# A minibinder against a Methanosarcinales NTPase

The starting design is a helical, 76-residue minibinder that sits mostly against the loops of an NTPase from Methanosarcinales. All structures and binding outcomes here are computed predictions, not laboratory measurements.

Target: MRARVAITGQPRVGKTTVCKAVIDHLGRSTGGMICSDITEWDSGGGDNKGRRVGFELLDLQTGVKGVLAHIRGDGPRIGKYHVNLHDLDRIGVSAILSVIGTDLIVIDEIAPMELTSQRFIRAVEEALASDMDMLVVIHQRSVHPLAERIRAGFDLITVTFDNRDVIVDEIVGRFESI

Starting design: MLTEEEIKKLLESEGFKKLLELVKEYGFPPDFISKDLKENSNPDAKYIIESLDKGKYSEEEAREAVDDFLDENYIR

Predicted starting complex, target first:
Amino acid sequence: MRARVAITGQPRVGKTTVCKAVIDHLGRSTGGMICSDITEWDSGGGDNKGRRVGFELLDLQTGVKGVLAHIRGDGPRIGKYHVNLHDLDRIGVSAILSVIGTDLIVIDEIAPMELTSQRFIRAVEEALASDMDMLVVIHQRSVHPLAERIRAGFDLITVTFDNRDVIVDEIVGRFESI
Amino acid sequence: MLTEEEIKKLLESEGFKKLLELVKEYGFPPDFISKDLKENSNPDAKYIIESLDKGKYSEEEAREAVDDFLDENYIR
Repeated sequence: MRARVAITGQPRVGKTTVCKAVIDHLGRSTGGMICSDITEWDSGGGDNKGRRVGFELLDLQTGVKGVLAHIRGDGPRIGKYHVNLHDLDRIGVSAILSVIGTDLIVIDEIAPMELTSQRFIRAVEEALASDMDMLVVIHQRSVHPLAERIRAGFDLITVTFDNRDVIVDEIVGRFESI
Repeated sequence: MLTEEEIKKLLESEGFKKLLELVKEYGFPPDFISKDLKENSNPDAKYIIESLDKGKYSEEEAREAVDDFLDENYIR
């Protein structure tokens, strides 16, 4: 029986950190994509804290990186960011579809930015139609039909500030208790 | 801690209607913020609604304020 777990939770709770920890714990051959913040440091006076200017894609199999979204772009707008459809459709979609030789598909995150791409949606639908084990991070509030399908069909686990230090073992257990 | 009546007033306000219009592209449900208000888990949620309701912002300022709020609380 295949295992399919969806991680959700509020922003900044550590969903990607939990996702990465589960991957490391399982030690499986893993395909798919992970996203991370892009931060710039302001060299001006006053408040010198770094700020998020975008999101980076990583293909987990190949290590190829791209831009998911950035404040200085020209693709579909989500908040202050513009989605980089060229990189999402080239790098992200390839990462999801190129699963020969892997035991686990990881998708971080199925969220409004990624859902602007029809090719991304179709790639996820192909993964769902497979027999592969899957670990996905799903946006907490999106009502997109794909997001709702995943919440309904996957073993849905909410990461909270209270449980994030211990939830990795529970999630790993869902994949190991076949 | 907000009462149920206070939450209802916030969700019926013009400020909340403006917020919903500004976040339309995200595909959120119409009451996406209700849980946060009930749990008082995000104090900025009440603040942004009230600020929009009071007309504190020009149209451009409202867009920027909502974008910052979403970036910190809802974007991913």

The binder's Tyr26, in helix 2, rests on target Gly79, while Phe32 and Asp36, in helix 3, meet target Arg141. In helix 5, Asp71 pairs with target Arg52 and Lys80. The tail sets Ile75 against target Ile78, Tyr81 and Met113, and Arg76 against target Glu109 and Glu114. Each mutant is built on the template, meaning the best design so far.

## Around target Arg141 and Gly79

Does F32I help or harm predicted binding? It helps, and this mutant becomes the template. Isoleucine keeps the phenylalanine's contact with target Arg141 and adds Ser142, while binder Lys35 reaches target Val143. A compact, branched side chain may fit this loop better than a ring.

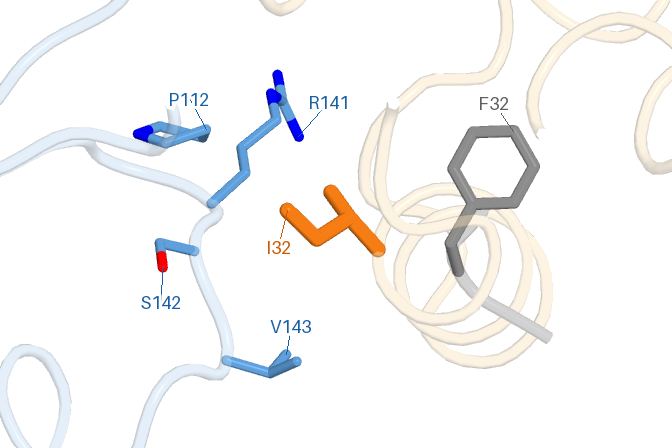
F32I beside target Arg141, Ser142 and Val143, with the old side chain gray, the new one orange and target residues blue. Dashes in these pictures mark polar contacts in a single prediction; only those that persist from model to model count as bonds in the text.

True or false: N73L favors binding? False; predicted binding falls sharply. Either side chain only grazes target Pro11 and Arg141. Binder Ile32 loses target Ser142, but salt bridges form elsewhere, so the contacts do not explain the fall.

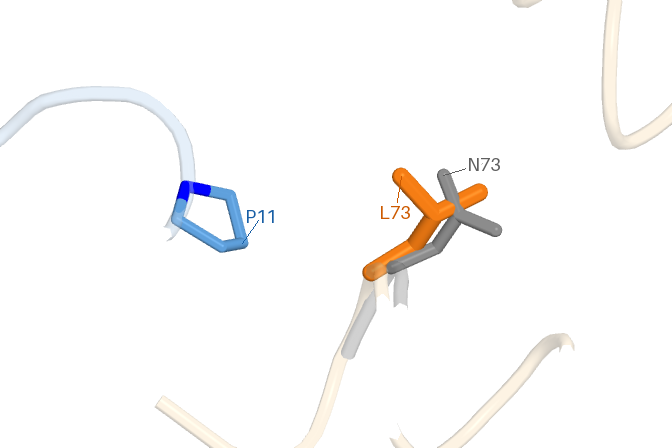
N73L near target Pro11.

How does binding shift, if at all, with D36Q, L70H and R76K? It shifts far downward in the prediction. Neutral Gln36 gives up the salt bridge to target Arg141. Lys76 keeps both tail salt bridges but no longer packs against target Glu109. His70 meets target Ile78 and Gly79, while binder Tyr26 and Phe28 lose contacts along that loop. No single swap can be blamed.

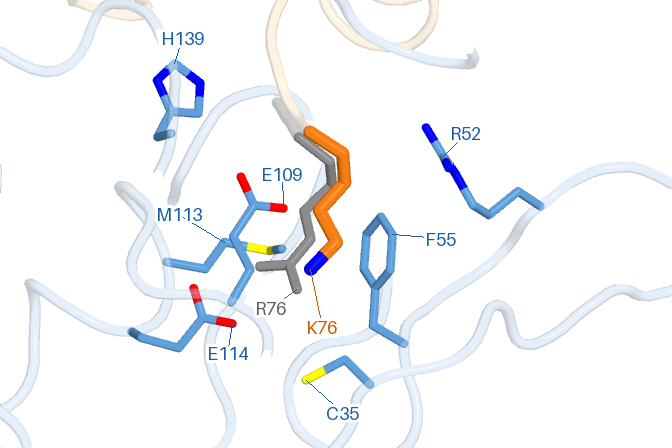
R76K among target Phe55, Glu109 and Glu114.

Would you keep D36E or drop it? Drop it; modelled binding suffers badly. Glutamate still pairs with target Arg141, but neither it nor binder Ile32 lies against that arginine, and binder Tyr26 loses its hold on target Gly79. The extra methylene may nudge the binder out of place.

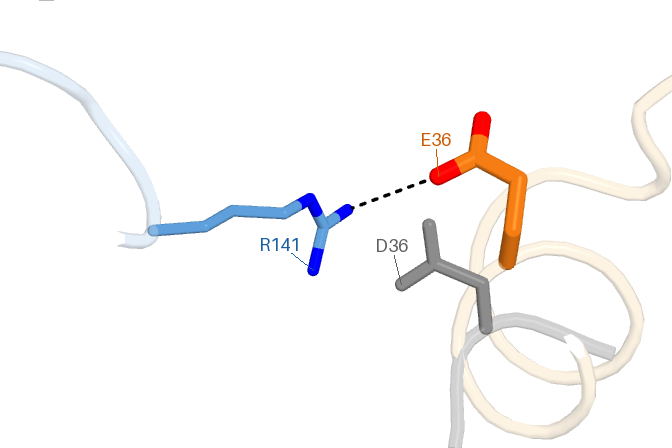
D36E beside target Arg141.

Are Y26Q, F28Y and K35R likely to hurt the interaction? Yes, they are predicted to weaken it. Gln26 keeps the backbone hydrogen bond to target Gly79 but loses Lys80. Tyr28 keeps target Pro112 but loses Ile78, and Arg35 touches target Val143 as lysine does. The lost hydrophobic contact at 28 is one possible cause.

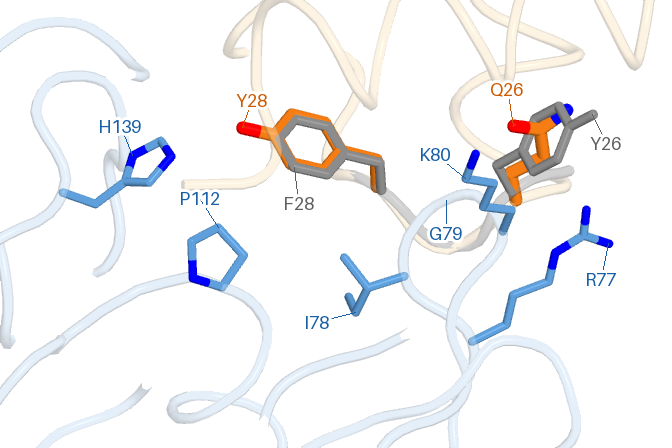
Y26Q and F28Y near target Ile78, Gly79, Lys80 and Pro112.

Do F16R, I32F and S41Y help or harm? They harm predicted binding. Neither Arg16 nor Tyr41 holds the target steadily, and Phe32 touches target His139 as well as Arg141 and Ser142. Undoing the earlier gain at 32 may contribute, as may a charge at 16 unsettling the binder's fold.

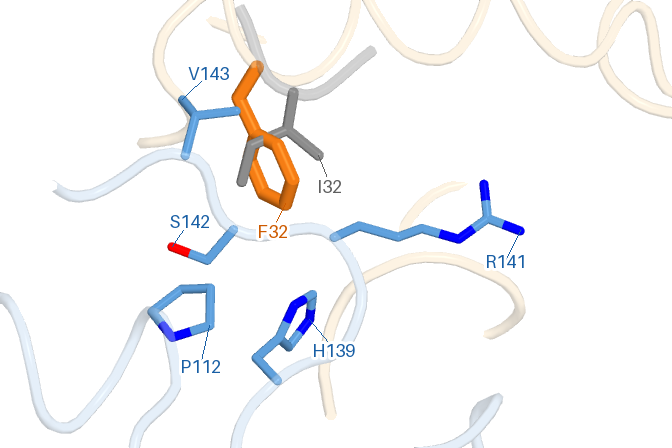
I32F beside target His139, Arg141 and Ser142.

True or false: S41G favors binding? True, by prediction, and the swap joins the template. Serine only brushes target Arg141, and glycine makes no lasting contact, but binder Lys35 gains a salt bridge to target Glu148. A more flexible loop may let helix 3 settle differently.

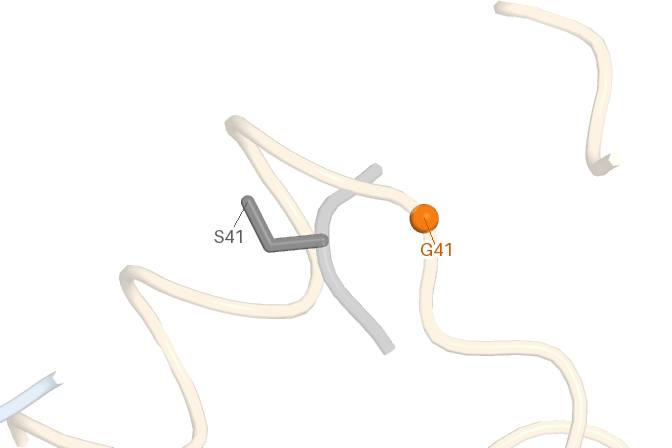
S41G, with no target residue close enough to be drawn.

## Helix 5 and the target residues facing it

Which way, if any, does D71F move binding? Steeply downward, as computed. Aspartate forms salt bridges with target Arg52 and Lys80 and a hydrogen bond with Tyr81. A phenyl ring can supply none of these, which probably matters, though the mutant cannot be placed reliably enough to read its contacts.

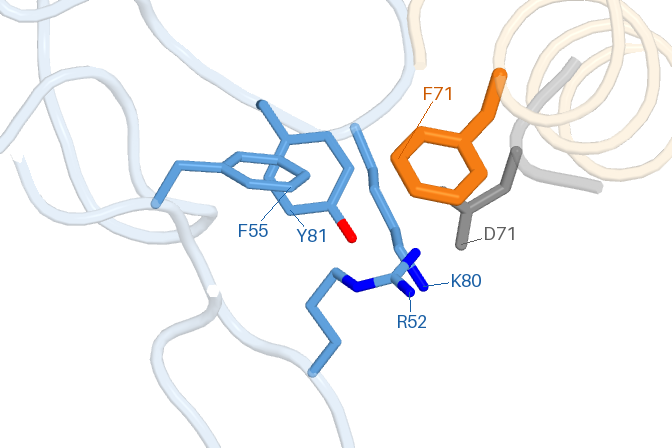
D71F with target Arg52, Lys80 and Tyr81.

Should L70F, D71L and E72Y stay or go? They go; predicted binding is much weaker. Leu71 lies against target Arg52 and Phe55 without the aspartate's polar bonds, and Phe70 finds no steady partner. Tyr72 gains packing with target Pro11 and Arg12 and a hydrogen bond to Arg52, apparently too little compensation.

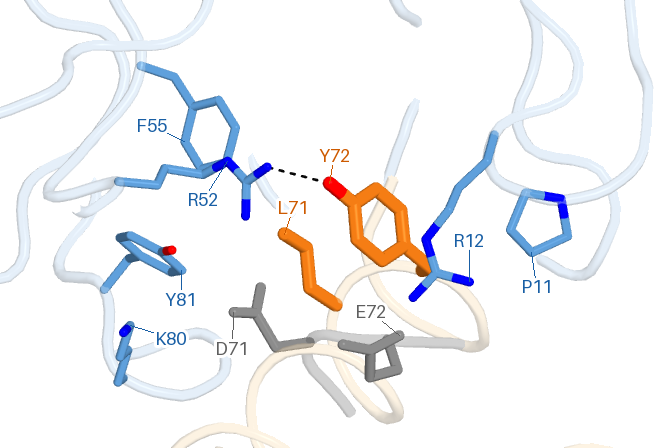
D71L and E72Y among target Pro11, Arg12, Arg52 and Phe55.

Is Y74A likely to hurt the interaction? Yes, the expected loss is large. The backbone hydrogen bond to target His139 survives, but the ring's contact with Arg141 disappears. The tyrosine's bulk may help seat this end of the helix.

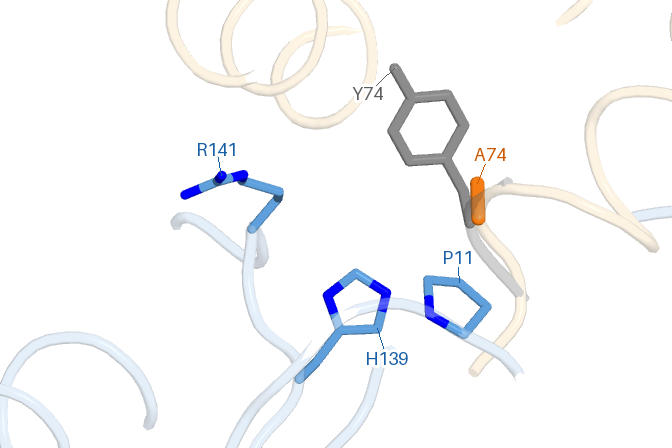
Y74A near target His139 and Arg141.

## The target's Arg77–Tyr81 loop and its surroundings

Do Y26T, I32E and L70N help or harm? They harm modelled binding. Thr26 adds hydrogen bonds to the backbone of target Ile78 and Gly79 but loses Lys80. Glu32 adds one to target Ser142, and Asn70 stays marginal. Binder Phe28 loses target Ile78. The new bonds may not repay the lost packing and the cost of stripping water from glutamate.

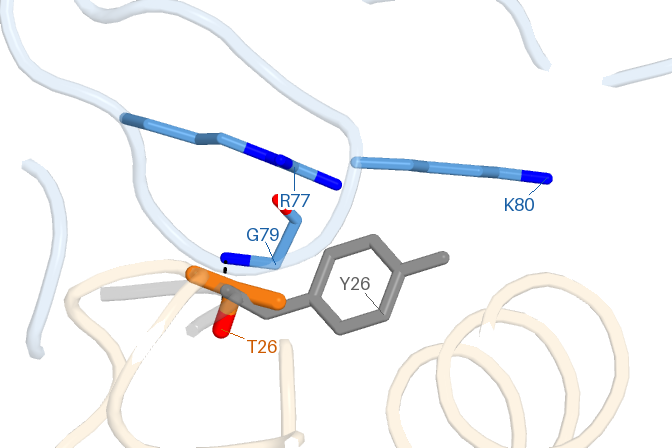
Y26T beside target Arg77, Gly79 and Lys80.

True or false: Y26A, A45M and N73L together favor binding? True; predicted binding improves, and all three enter the template. Ala26 sheds contacts with target Arg77 and Lys80 but keeps its backbone bond to Gly79. Binder Asp67 now pairs with target Arg77, and Asp71 packs against target Lys80, perhaps using the freed room. Met45 has no steady target contact, and Leu73 only skims target Pro11. No swap is isolated, and N73L, damaging alone earlier, may simply be tolerated here.

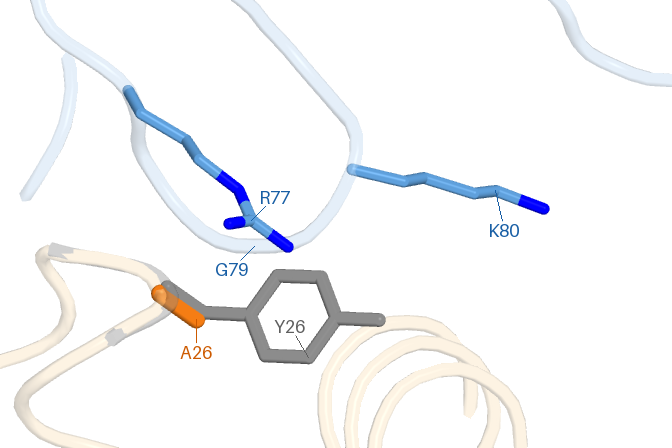
Y26A beside target Arg77, Gly79 and Lys80.

How does binding respond to I32H, D68Y and I75L? It is predicted to drop greatly. His32 trades target Arg141 and Ser142 for Val143, while Tyr68 loses a faint contact with target Lys80. Leu75 retains all three of isoleucine's partners. Position 32 is the visible suspect, although leucine's different shape could also count.

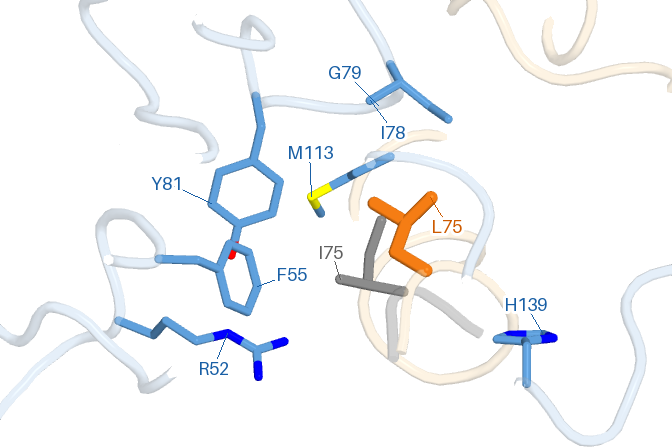
I75L against target Ile78, Tyr81 and Met113.

Would you keep D71Y or drop it? Drop it; computed binding suffers heavily, and no trustworthy pose emerges. Tyrosine's hydroxyl presumably cannot replace a small, charged carboxylate between target Arg52 and Lys80.

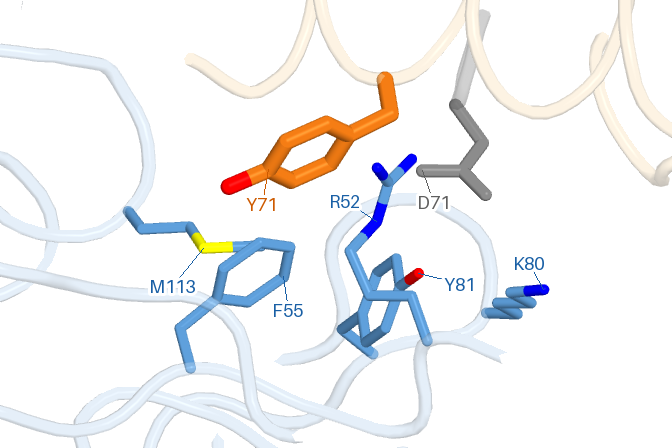
D71Y with target Arg52, Lys80 and Tyr81.

Is D68Q likely to hurt? No, predicted binding stays about the same, and the template keeps Asp68. Both residues scarcely reach target Lys80, so this charge appears to matter little.

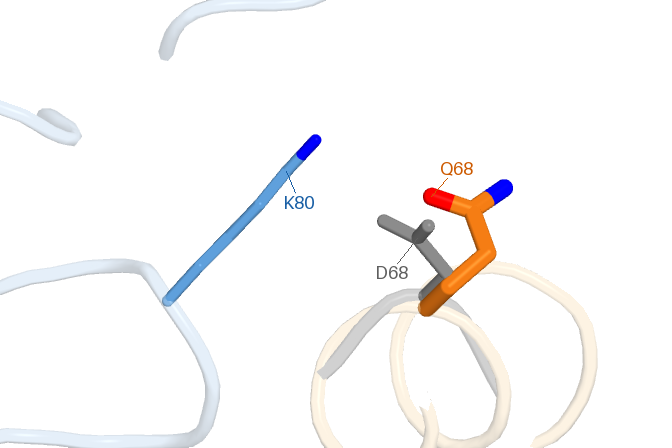
D68Q near target Lys80.

Does F28W help or harm? It harms predicted binding severely. Tryptophan keeps target Ile78 and Pro112 and adds His139, so the contacts offer no clear explanation. The larger ring may crowd the site.

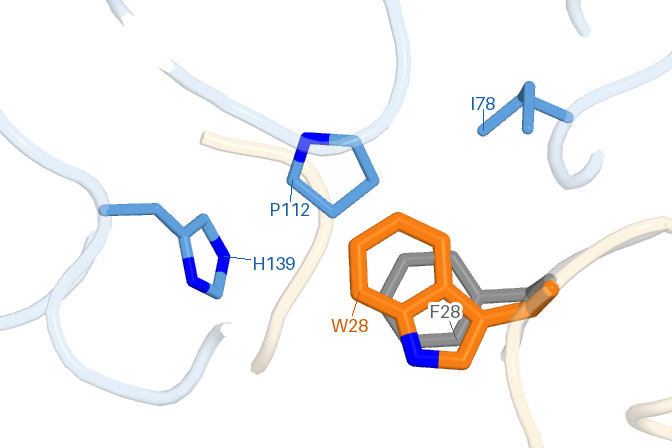
F28W among target Ile78, Pro112 and His139.

True or false: A26R favors binding? False; modelled binding is essentially unaffected, and Ala26 stays. Arginine preserves the backbone bond to target Gly79 and lies against Arg77, bringing like charges together. Binder Lys35 and Asp67 lose their salt bridges, a cost the added packing may offset.

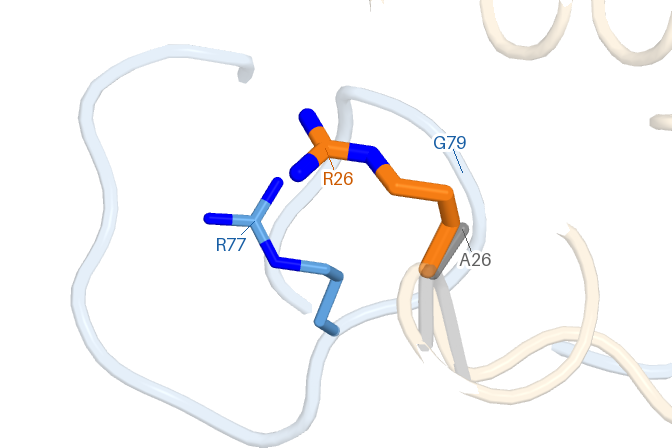
A26R beside target Arg77 and Gly79.

How does binding shift, if at all, with G27H, D71E and Y74W? Far downward, the prediction says. His27 gains packing with target Arg77, and Trp74 with target Arg141. Glu71 keeps target Arg52 and Tyr81 but pairs with Arg12 instead of Lys80 and loses the backbone hydrogen bond to Arg52. The acid's length may matter, though the other swaps cloud that inference.

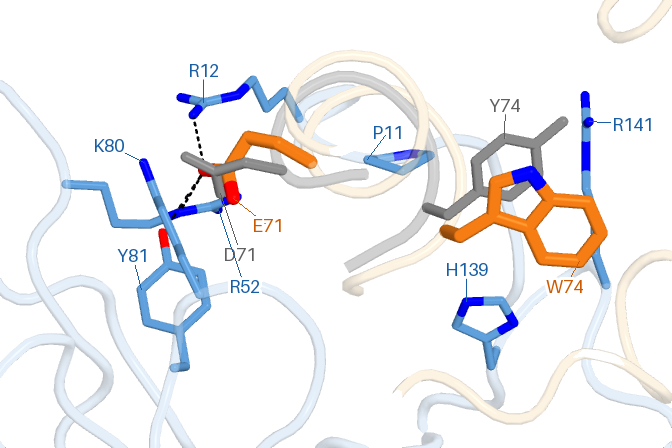
D71E and Y74W among target Arg12, Arg52, Tyr81 and Arg141.

## The whole interface

The best design carries Y26A, F32I, S41G, A45M and N73L. It is predicted to bind far better than the start, with a confidently modelled interface.

Final design: MLTEEEIKKLLESEGFKKLLELVKEAGFPPDIISKDLKENGNPDMKYIIESLDKGKYSEEEAREAVDDFLDELYIR

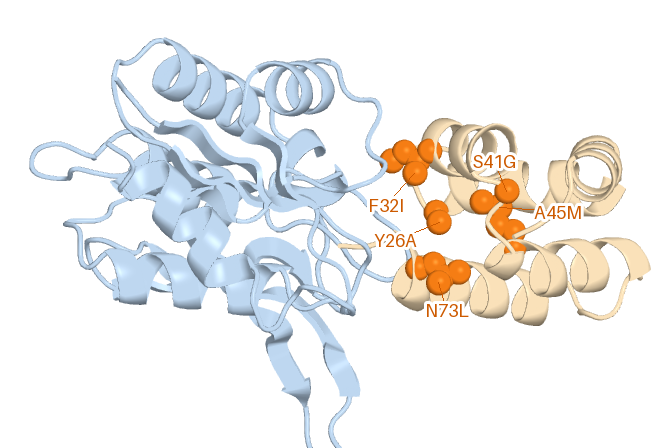
The final complex, with the target pale blue, the binder pale orange and side chains that differ from the start as orange spheres.

The predictions favor short acids facing the target's basic residues: binder Asp71 for Arg52 and Lys80, and binder Asp36 for Arg141, supported by binder Asp67 and Glu72. They favor moderately sized hydrophobic side chains, with Phe28 on target Ile78 and Pro112, and Ile32 on target Arg141 and Ser142. At the binder's end, Tyr74 is much preferred to alanine. Hydrophobic Ile75 and basic Arg76 suit their partners, though neither is varied alone.

Binder position 26 bonds through its backbone and accepts alanine or arginine, and glycine suits the loop at 41. The predictions argue against aromatic residues at 71, a longer acid at 36 and tryptophan at 28. Extra contacts alone are no guarantee of better predicted binding.